Student: One residue of this target stands out to me: a cysteine in a loop, between a proline and an arginine, with an aspartate on either side of that trio. The target is a DNA-binding response regulator from an Anaerolineales bacterium, possibly just one domain of it, and the binder is a nanobody.

Target sequence: MISNIRLLFYGDSIFLAGLKAALATAVPHHHPFITKSLPADSPNALDHIRAYHPQAIIFDLTAPNLPIFAIPLLREQPDLLLIGLDPCRDDLLVLSGQSSQAVHINDLITILSHQETAV

Starting nanobody: QVQLVESGGGLVQAGGSLRLSCAVSGRIIDPYALGWFRQAPGKEREFVATIIPSLGKTLYADSVKGRFTISRDTAKNMVFLQMNSLKIEDTALYYCAVEARNTYYSSPYNPSVIYWGQGTQVTVSS

In silico complex, binder last:
């Protein structure tokens, strides 16, 4: 069964309003994105997000009201994507949850050892 | 001080046209987005159109696509909204808005600020 992708636009950015409008028309022939907006000063933001069950939350990296609920929410919903957009750089930041069991220092060393540094 | 002053609103018959203007004064050098919003009585403010200079793109709400055109005169610091084929449901207070970094901070990590005009009334009659 094909389900719609639920997107939540968080914040009051002009850039996000334009992007939401553009995305609403980007997939006209298939199951479209379902979109909702949530203002940055919305009370009970977490409750609204949990009731909506988004696959992604999209926000403006330059906005003064970044989603402070990001870490708690990613711990609850590891498949959720938090997508931050920078309107002046045409780039984005994707945050997702990845957790593992770490009961020994060697587990942390293993995680850090997969970080290769170019010199 | 940054100031946005809208003009060009008024009363117009359905099917008619209006051109809204927004004069932007003050120290905004490189705005991230410039746009128009509207608010009808008893409704929430809604997005109408935007220009995103870094992408060279204009974006529109579905309800106005094909009828409204946003444009900009960078040299004169003006933003325009050409509204054609006006409908009764286009009746609203129209706001100009500009999103930019505060010009008194030079850090690339400064948050953006949205500046709003006072609005200009557009009334469409049958």
């Amino acid at each position: 069964m094909i389900s719609n992708i639920r997107l939540l636009f968080y914040g009051d950015s002009i850039f996000l309003a334009g992007l939401k409008a553009a995305l609403a028309t980007a997939v006209p022939h298939h199951h479209p994105f379902i979109t909702k907006s949530l203002p940055a000063d919305s009370p009970n933001a977490l409750d609204h997000i949990r009731a909506y069950h988004p696959q992604a939350i999209i926000f403006d990296l330059t906005a003064p009201n970044l989603p402070i609920f990001a870490i708690p929410l990613l711990r609850e919903q590891p498949d959720l994507l938090l997508i931050g957009l920078d309107p002046c750089r045409d780039d984005l930041l994707v945050l997702s949850g990845q957790s593992s069991q770490a009961v020994h220092i060697n587990d942390l060393i293993t995680i850090l050892s997969h970080q290769e540094t170019a010199v | 001080q940054v100031q946005l002053v809208e003009s060009g609103g008024g009363l117009v018959q359905a099917g008619g046209s209006l051109r809204l203007s927004c004069a932007v004064s003050g120290r905004i050098i490189d705005p991230y987005a410039l746009g128009w919003f509207r608010q009808a009585p008893g409704k929430e403010r809604e997005f109408v159109a935007t220009i995103i200079p870094s992408l060279g793109k204009t974006l529109y709400a579905d309800s106005v696509k094909g009828r409204f055109t946003i444009s900009r005169d960078t040299a004169k610091n003006m933003v325009f909204l050409q509204m054609n084929s006006l409908k009764i449901e286009d009746t609203a207070l129209y706001y100009c808005a500009v999103e930019a970094r505060n010009t008194y901070y030079s850090s690339p990590y400064n948050p953006s600020v949205i500046y709003w005009g006072q609005g200009t009334q557009v009334t469409v009659s049958s």

Numbering runs sequentially along each chain, so the cysteine is the target's C88, within D86, P87, C88, R89 and D90. What else is nearby, and how solid is all this?

Tutor: Near that loop lie a helix with the greasy residues I14 and F15, and a stretch containing D60 and T62. Nobody has measured binding here: the structures and the effects of each change are all computed by a prediction model, and whether any design really binds is unknown. For the starting nanobody, the model doesn't settle on a placement it trusts, so its contacts can't be read yet. That start is our first baseline.

Student: The first variant makes two changes: L to Y at position 55 in CDR2, and P to H at position 111 in CDR3. Both bring in aromatic rings with some polarity. What happens?

Tutor: Predicted binding stays about level, so the baseline is kept. Neither the old nor the new side chains have a trustworthy placement, so the contacts can't say why.

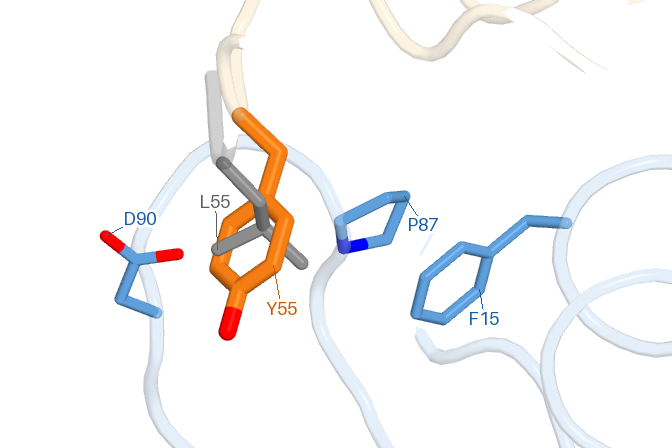
L to Y at position 55, with the old side chain in gray, the new one in orange and the target's F15, P87 and D90 in blue. The close-ups each come from a single predicted structure, whose polar contacts are dashed; the text follows the consensus of the predictions, so the two can differ.

Student: Next is S to A at position 112, also in CDR3. It removes a hydroxyl. Does that matter?

Tutor: Not noticeably: the variant is predicted to bind about as well as the baseline, which stays. In the variant's model, the backbone of A112 hydrogen-bonds to the backbone of the target's T62, a contact that needs no particular side chain. With no trusted placement for the original serine, the two can't be compared fairly.

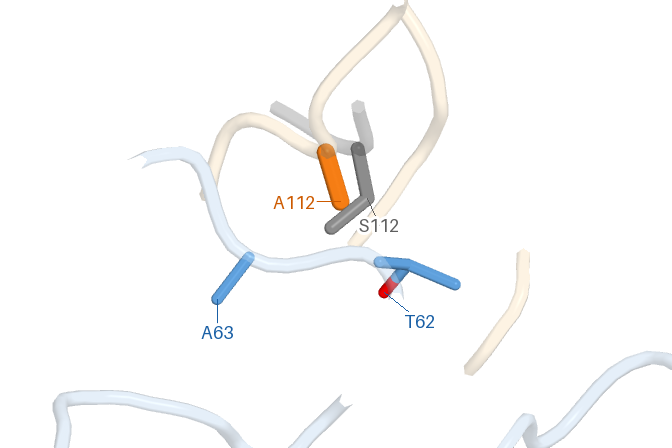
S to A at position 112, with the target's T62 and A63.

Student: And A to Q at position 33 in CDR1, swapping a small side chain for a longer, polar one?

Tutor: No real change is predicted, and the baseline is retained. Neither version is placed confidently, so there is no contact to reason from.

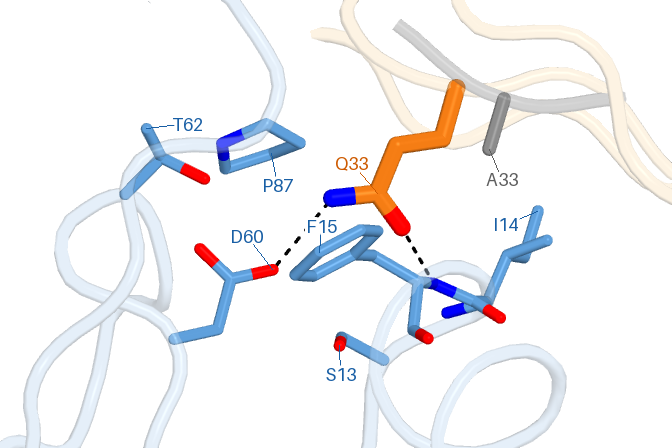
A to Q at position 33, with the target's S13, I14, F15, D60, T62 and P87.

Student: Back to position 55 in CDR2, this time L to R. That trades a greasy side chain for a long, positive one.

Tutor: This variant is predicted to boost binding, and it becomes the new baseline. The complex now has a readable placement: R55 lies against the target's C88 and forms a salt bridge with D90. A likely reason is charge, since a positive side chain suits an aspartate where leucine has nothing to offer it.

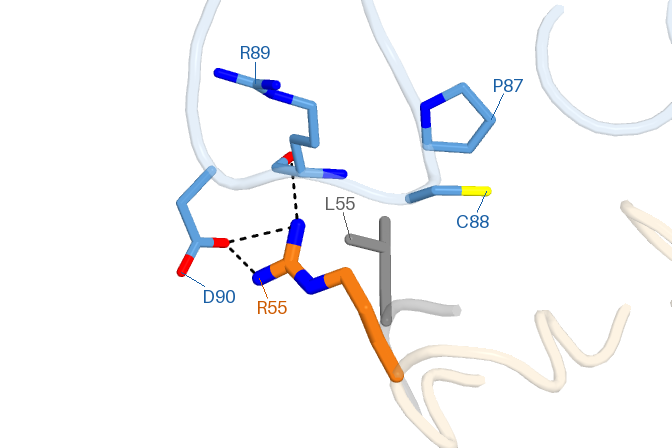
L to R at position 55, the old binder laid onto the new pose, with the target's P87, C88, R89 and D90.

Student: With R55 in place, consider G to L at position 35 in CDR1. The glycine makes only a light contact with the target's I14. Would a bigger, greasy side chain do more there?

Tutor: It is predicted to diminish binding severely, so the baseline stands. The model loses its trusted placement altogether. Size is the probable culprit: glycine has no side chain, and leucine's bulk may not fit.

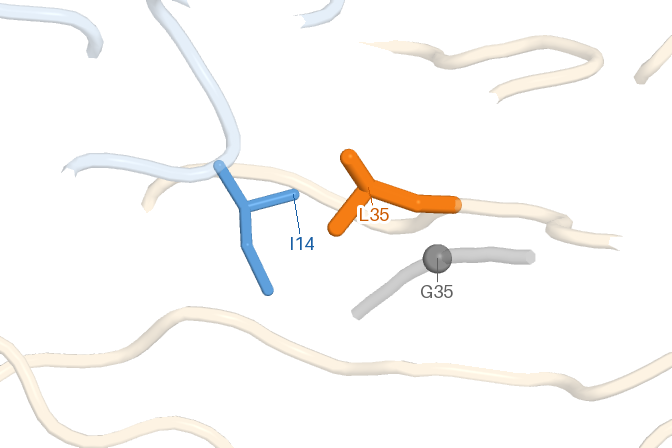
G to L at position 35, with the target's I14.

Student: The next variant pairs A to S at position 97 with E to K at position 99, both in CDR3. In the baseline, A97 brushes I14. E99 lies against S13 and I14, and its side chain hydrogen-bonds to the backbone of I14, but its negative charge sits close to the target's D60.

Tutor: Predicted binding falls sharply, and the baseline is kept. Reversing the charge might have been expected to please D60, yet the confident placement disappears. The contacts don't explain that, and the pair doesn't show which change does the harm.

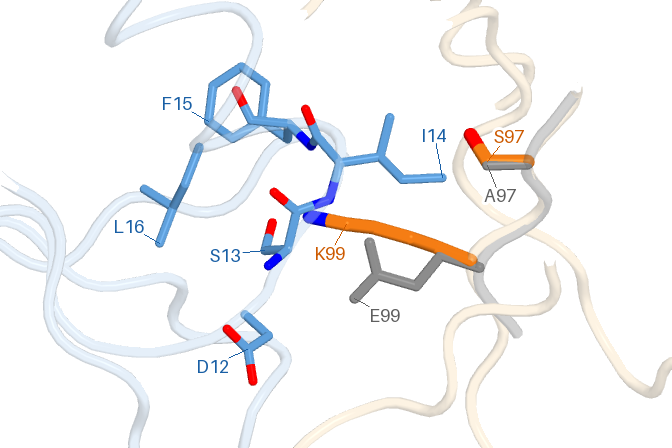
A to S at position 97 and E to K at position 99, the variant laid onto the earlier design's pose, with the target's D12, S13, I14, F15 and L16.

Student: The same E to K at position 99 comes back with a different partner, T to S at position 50 in CDR2, where the threonine touches I14 only lightly.

Tutor: Again a large predicted loss, again with no trusted placement, and the baseline is unchanged. Lysine at 99 is common to both failures, which casts suspicion on it, but neither variant tests it alone.

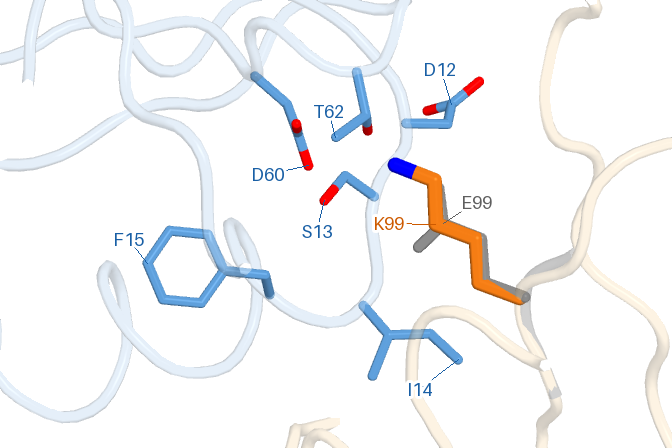
T to S at position 50 and E to K at position 99, the variant laid onto the earlier design's pose, with the target's D12, S13, I14, F15, D60 and T62.

Student: Then what about E to L at position 99 by itself? It removes the charge near D60 and adds a greasy surface near I14.

Tutor: It is predicted to weaken binding greatly, and the baseline remains. This time the blame falls on one change. Leucine can't hydrogen-bond through its side chain, so losing E99's bond to the backbone of I14 probably costs more than removing the charge clash gains.

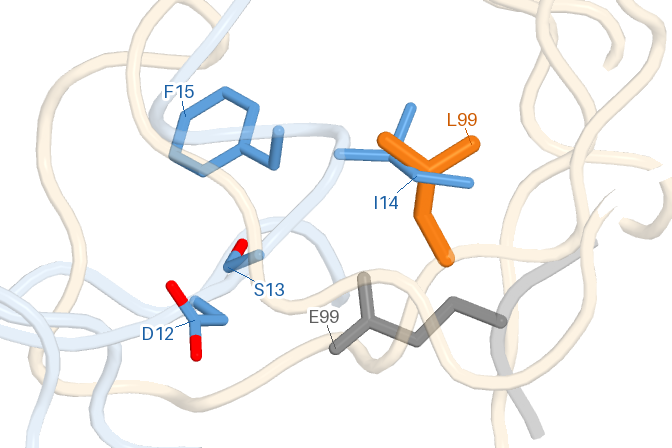
E to L at position 99, the variant laid onto the earlier design's pose, with the target's D12, S13, I14 and F15.

Student: Further along CDR3, I114 rests against the target's I14. The variant is I to A at position 114.

Tutor: Binding is predicted to diminish, plainly though not as drastically, and the baseline holds. Alanine is still greasy but much smaller, so it probably covers less of I14. The trusted placement goes too.

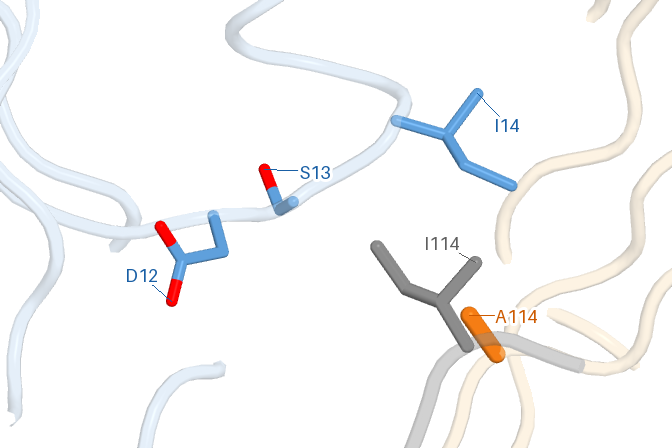
I to A at position 114, with the target's D12, S13 and I14.

Student: Now two changes at once: I to L at position 52 in CDR2, where the isoleucine packs against F15 and P87, and E to Q at position 99 in CDR3.

Tutor: Together they are predicted to boost binding by a large margin, and both carry forward into the new baseline. L52 keeps F15 but gives up P87. Q99 still packs on I14, and its side chain now hydrogen-bonds to S13, D60 and T62 and to the backbone of I14 and F15. A plausible reason is that glutamine stays polar without putting a negative charge beside D60. Elsewhere, Y32 gains P87 and C88, and S54 hydrogen-bonds to the backbone of P87, while R55 loses its packing on C88 and L59 its packing on F15. The variant doesn't separate the two changes' shares.

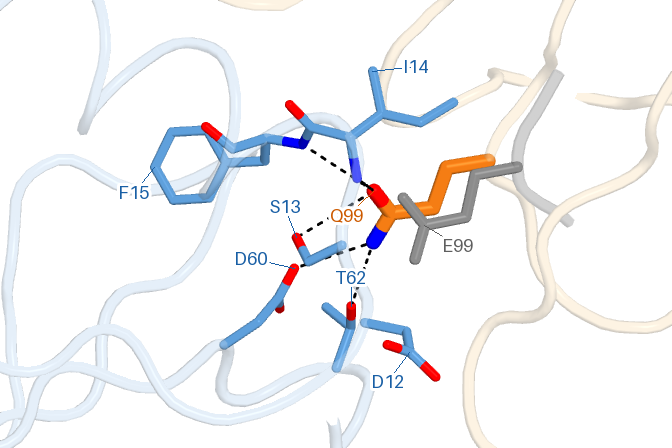
I to L at position 52 and E to Q at position 99, with the target's D12, S13, I14, F15, D60 and T62.

Student: Position 112 returns, now with a placement to read. S112 packs on T62 and bonds to it through both backbone and side chain. The variant is S to N, polar but larger.

Tutor: That is predicted to diminish binding, so serine stays. N112 keeps only a side-chain hydrogen bond to the backbone of T62. R55 also loses its bonds to the backbone of D86, P87 and R89, though Q99 gains one to the backbone of D12. Asparagine's extra size may be what disturbs the fit.

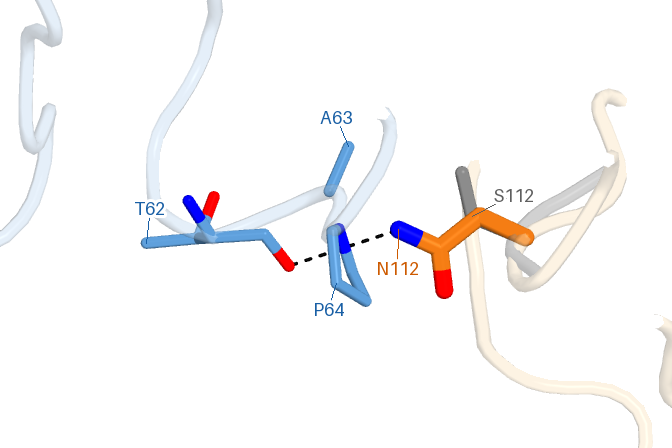
S to N at position 112, the old binder laid onto the new pose, with the target's T62, A63 and P64.

Student: And S to F at the same position, large and aromatic?

Tutor: The predicted loss is large, and the baseline is untouched. F112 keeps the backbone bond to T62 and packs on T62 and C88, but a phenylalanine side chain can't replace serine's hydrogen bonds. R55 loses its bonds to the backbone of D86 and R89, and Q99 its bond to S13. Y32 gains a bond to D60, which evidently doesn't compensate.

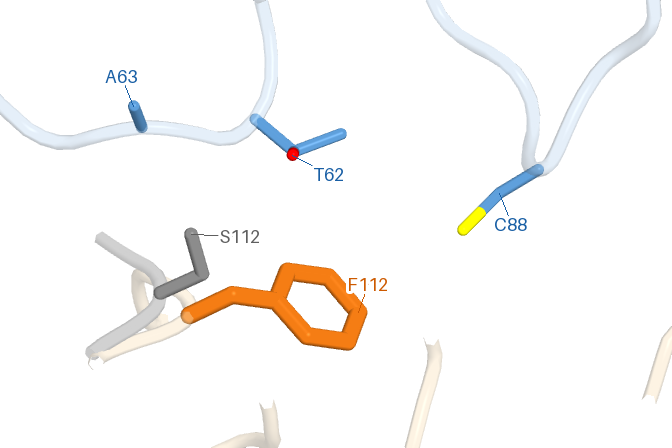
S to F at position 112, with the target's T62, A63 and C88.

Student: R55 in CDR2 now hydrogen-bonds to the backbone of D86, P87 and R89 and keeps its salt bridge with D90. The variant is R to N at position 55.

Tutor: It is predicted to diminish binding, and R55 stays. N55 has no lasting contact with the target, and its neighbor S54 loses both its bond to the backbone of P87 and its packing on C88. Asparagine is shorter and uncharged, so it probably can't reach or pair as arginine does.

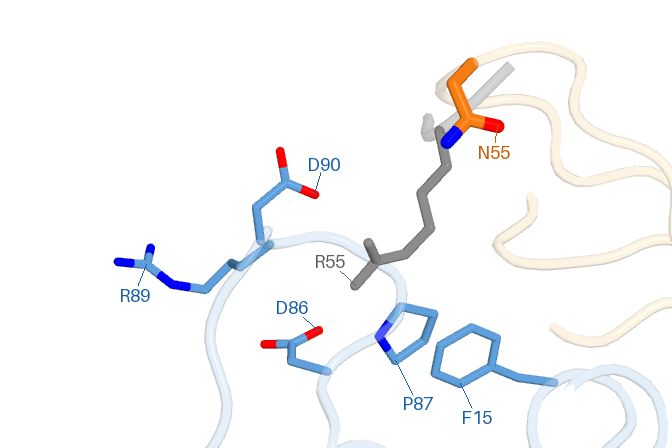
R to N at position 55, with the target's F15, D86, P87, R89 and D90.

Student: Another pair: Y to L at position 32 in CDR1, where the tyrosine packs on T62, P87 and C88, and S to K at position 54 in CDR2.

Tutor: Binding is predicted to improve, and both changes join the baseline. The contacts don't explain it: L32 keeps T62 and P87 but loses C88, while K54 keeps C88 but loses the bond to the backbone of P87. Lysine's positive charge may suit a loop with two aspartates, though no contact with either is seen, and the two effects can't be separated.

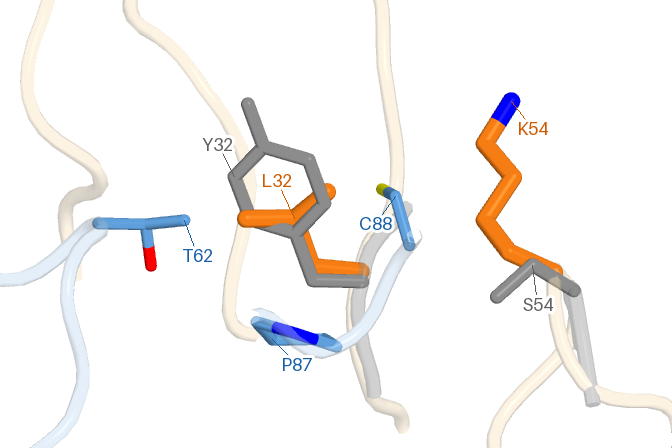
Y to L at position 32 and S to K at position 54, with the target's T62, P87 and C88.

Student: One more at position 55, R to L, together with Y to S at position 105 in CDR3, where the tyrosine has no lasting contact with the target.

Tutor: Predicted binding is about unchanged, so the baseline keeps R55 and Y105. L55 gives up the hydrogen bonds and the salt bridge but packs on P87 and R89. That greasy contact may make up for the lost polar ones, although Y105S came along and could have contributed. S105 makes no lasting contact either.

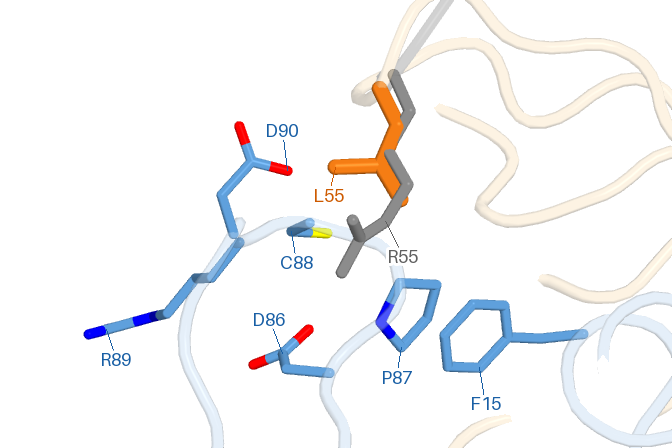
R to L at position 55 and Y to S at position 105, with the target's F15, D86, P87, C88, R89 and D90.

Student: So which design ends up best?

Tutor: The last baseline, carrying L55R, I52L, E99Q, Y32L and S54K. It is predicted to bind far better than the start, with moderate confidence in its interface.

Final nanobody: QVQLVESGGGLVQAGGSLRLSCAVSGRIIDPLALGWFRQAPGKEREFVATILPKRGKTLYADSVKGRFTISRDTAKNMVFLQMNSLKIEDTALYYCAVQARNTYYSSPYNPSVIYWGQGTQVTVSS

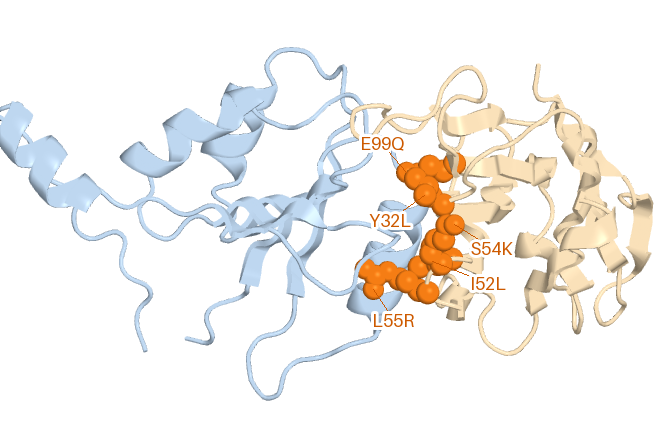
The whole final complex, with the target in pale blue, the binder in pale orange and the side chains that differ from the start as orange spheres.

Student: What, then, does this target want from a binder?

Tutor: The predictions favor a polar, uncharged side chain at position 99, where Q99 bonds with S13, D60 and T62 and the backbone of I14 and F15. Leucine there is costly, and lysine is suspect, though it was never tried alone. They favor a small serine at 112 against T62: asparagine and phenylalanine both do worse, while alanine made no difference before the placement settled. Around I14, they favor a greasy side chain of good size at 114 and no bulk at 35. F37 and F47 also pack on this helix, but neither was varied.

At the C88 loop, position 55 favors a long side chain. Arginine bonds to the loop and pairs with D90, leucine may get by through packing, and asparagine falls short. L32 with K54, and L52 with Q99, are favored as pairs, so how much each residue contributes remains open.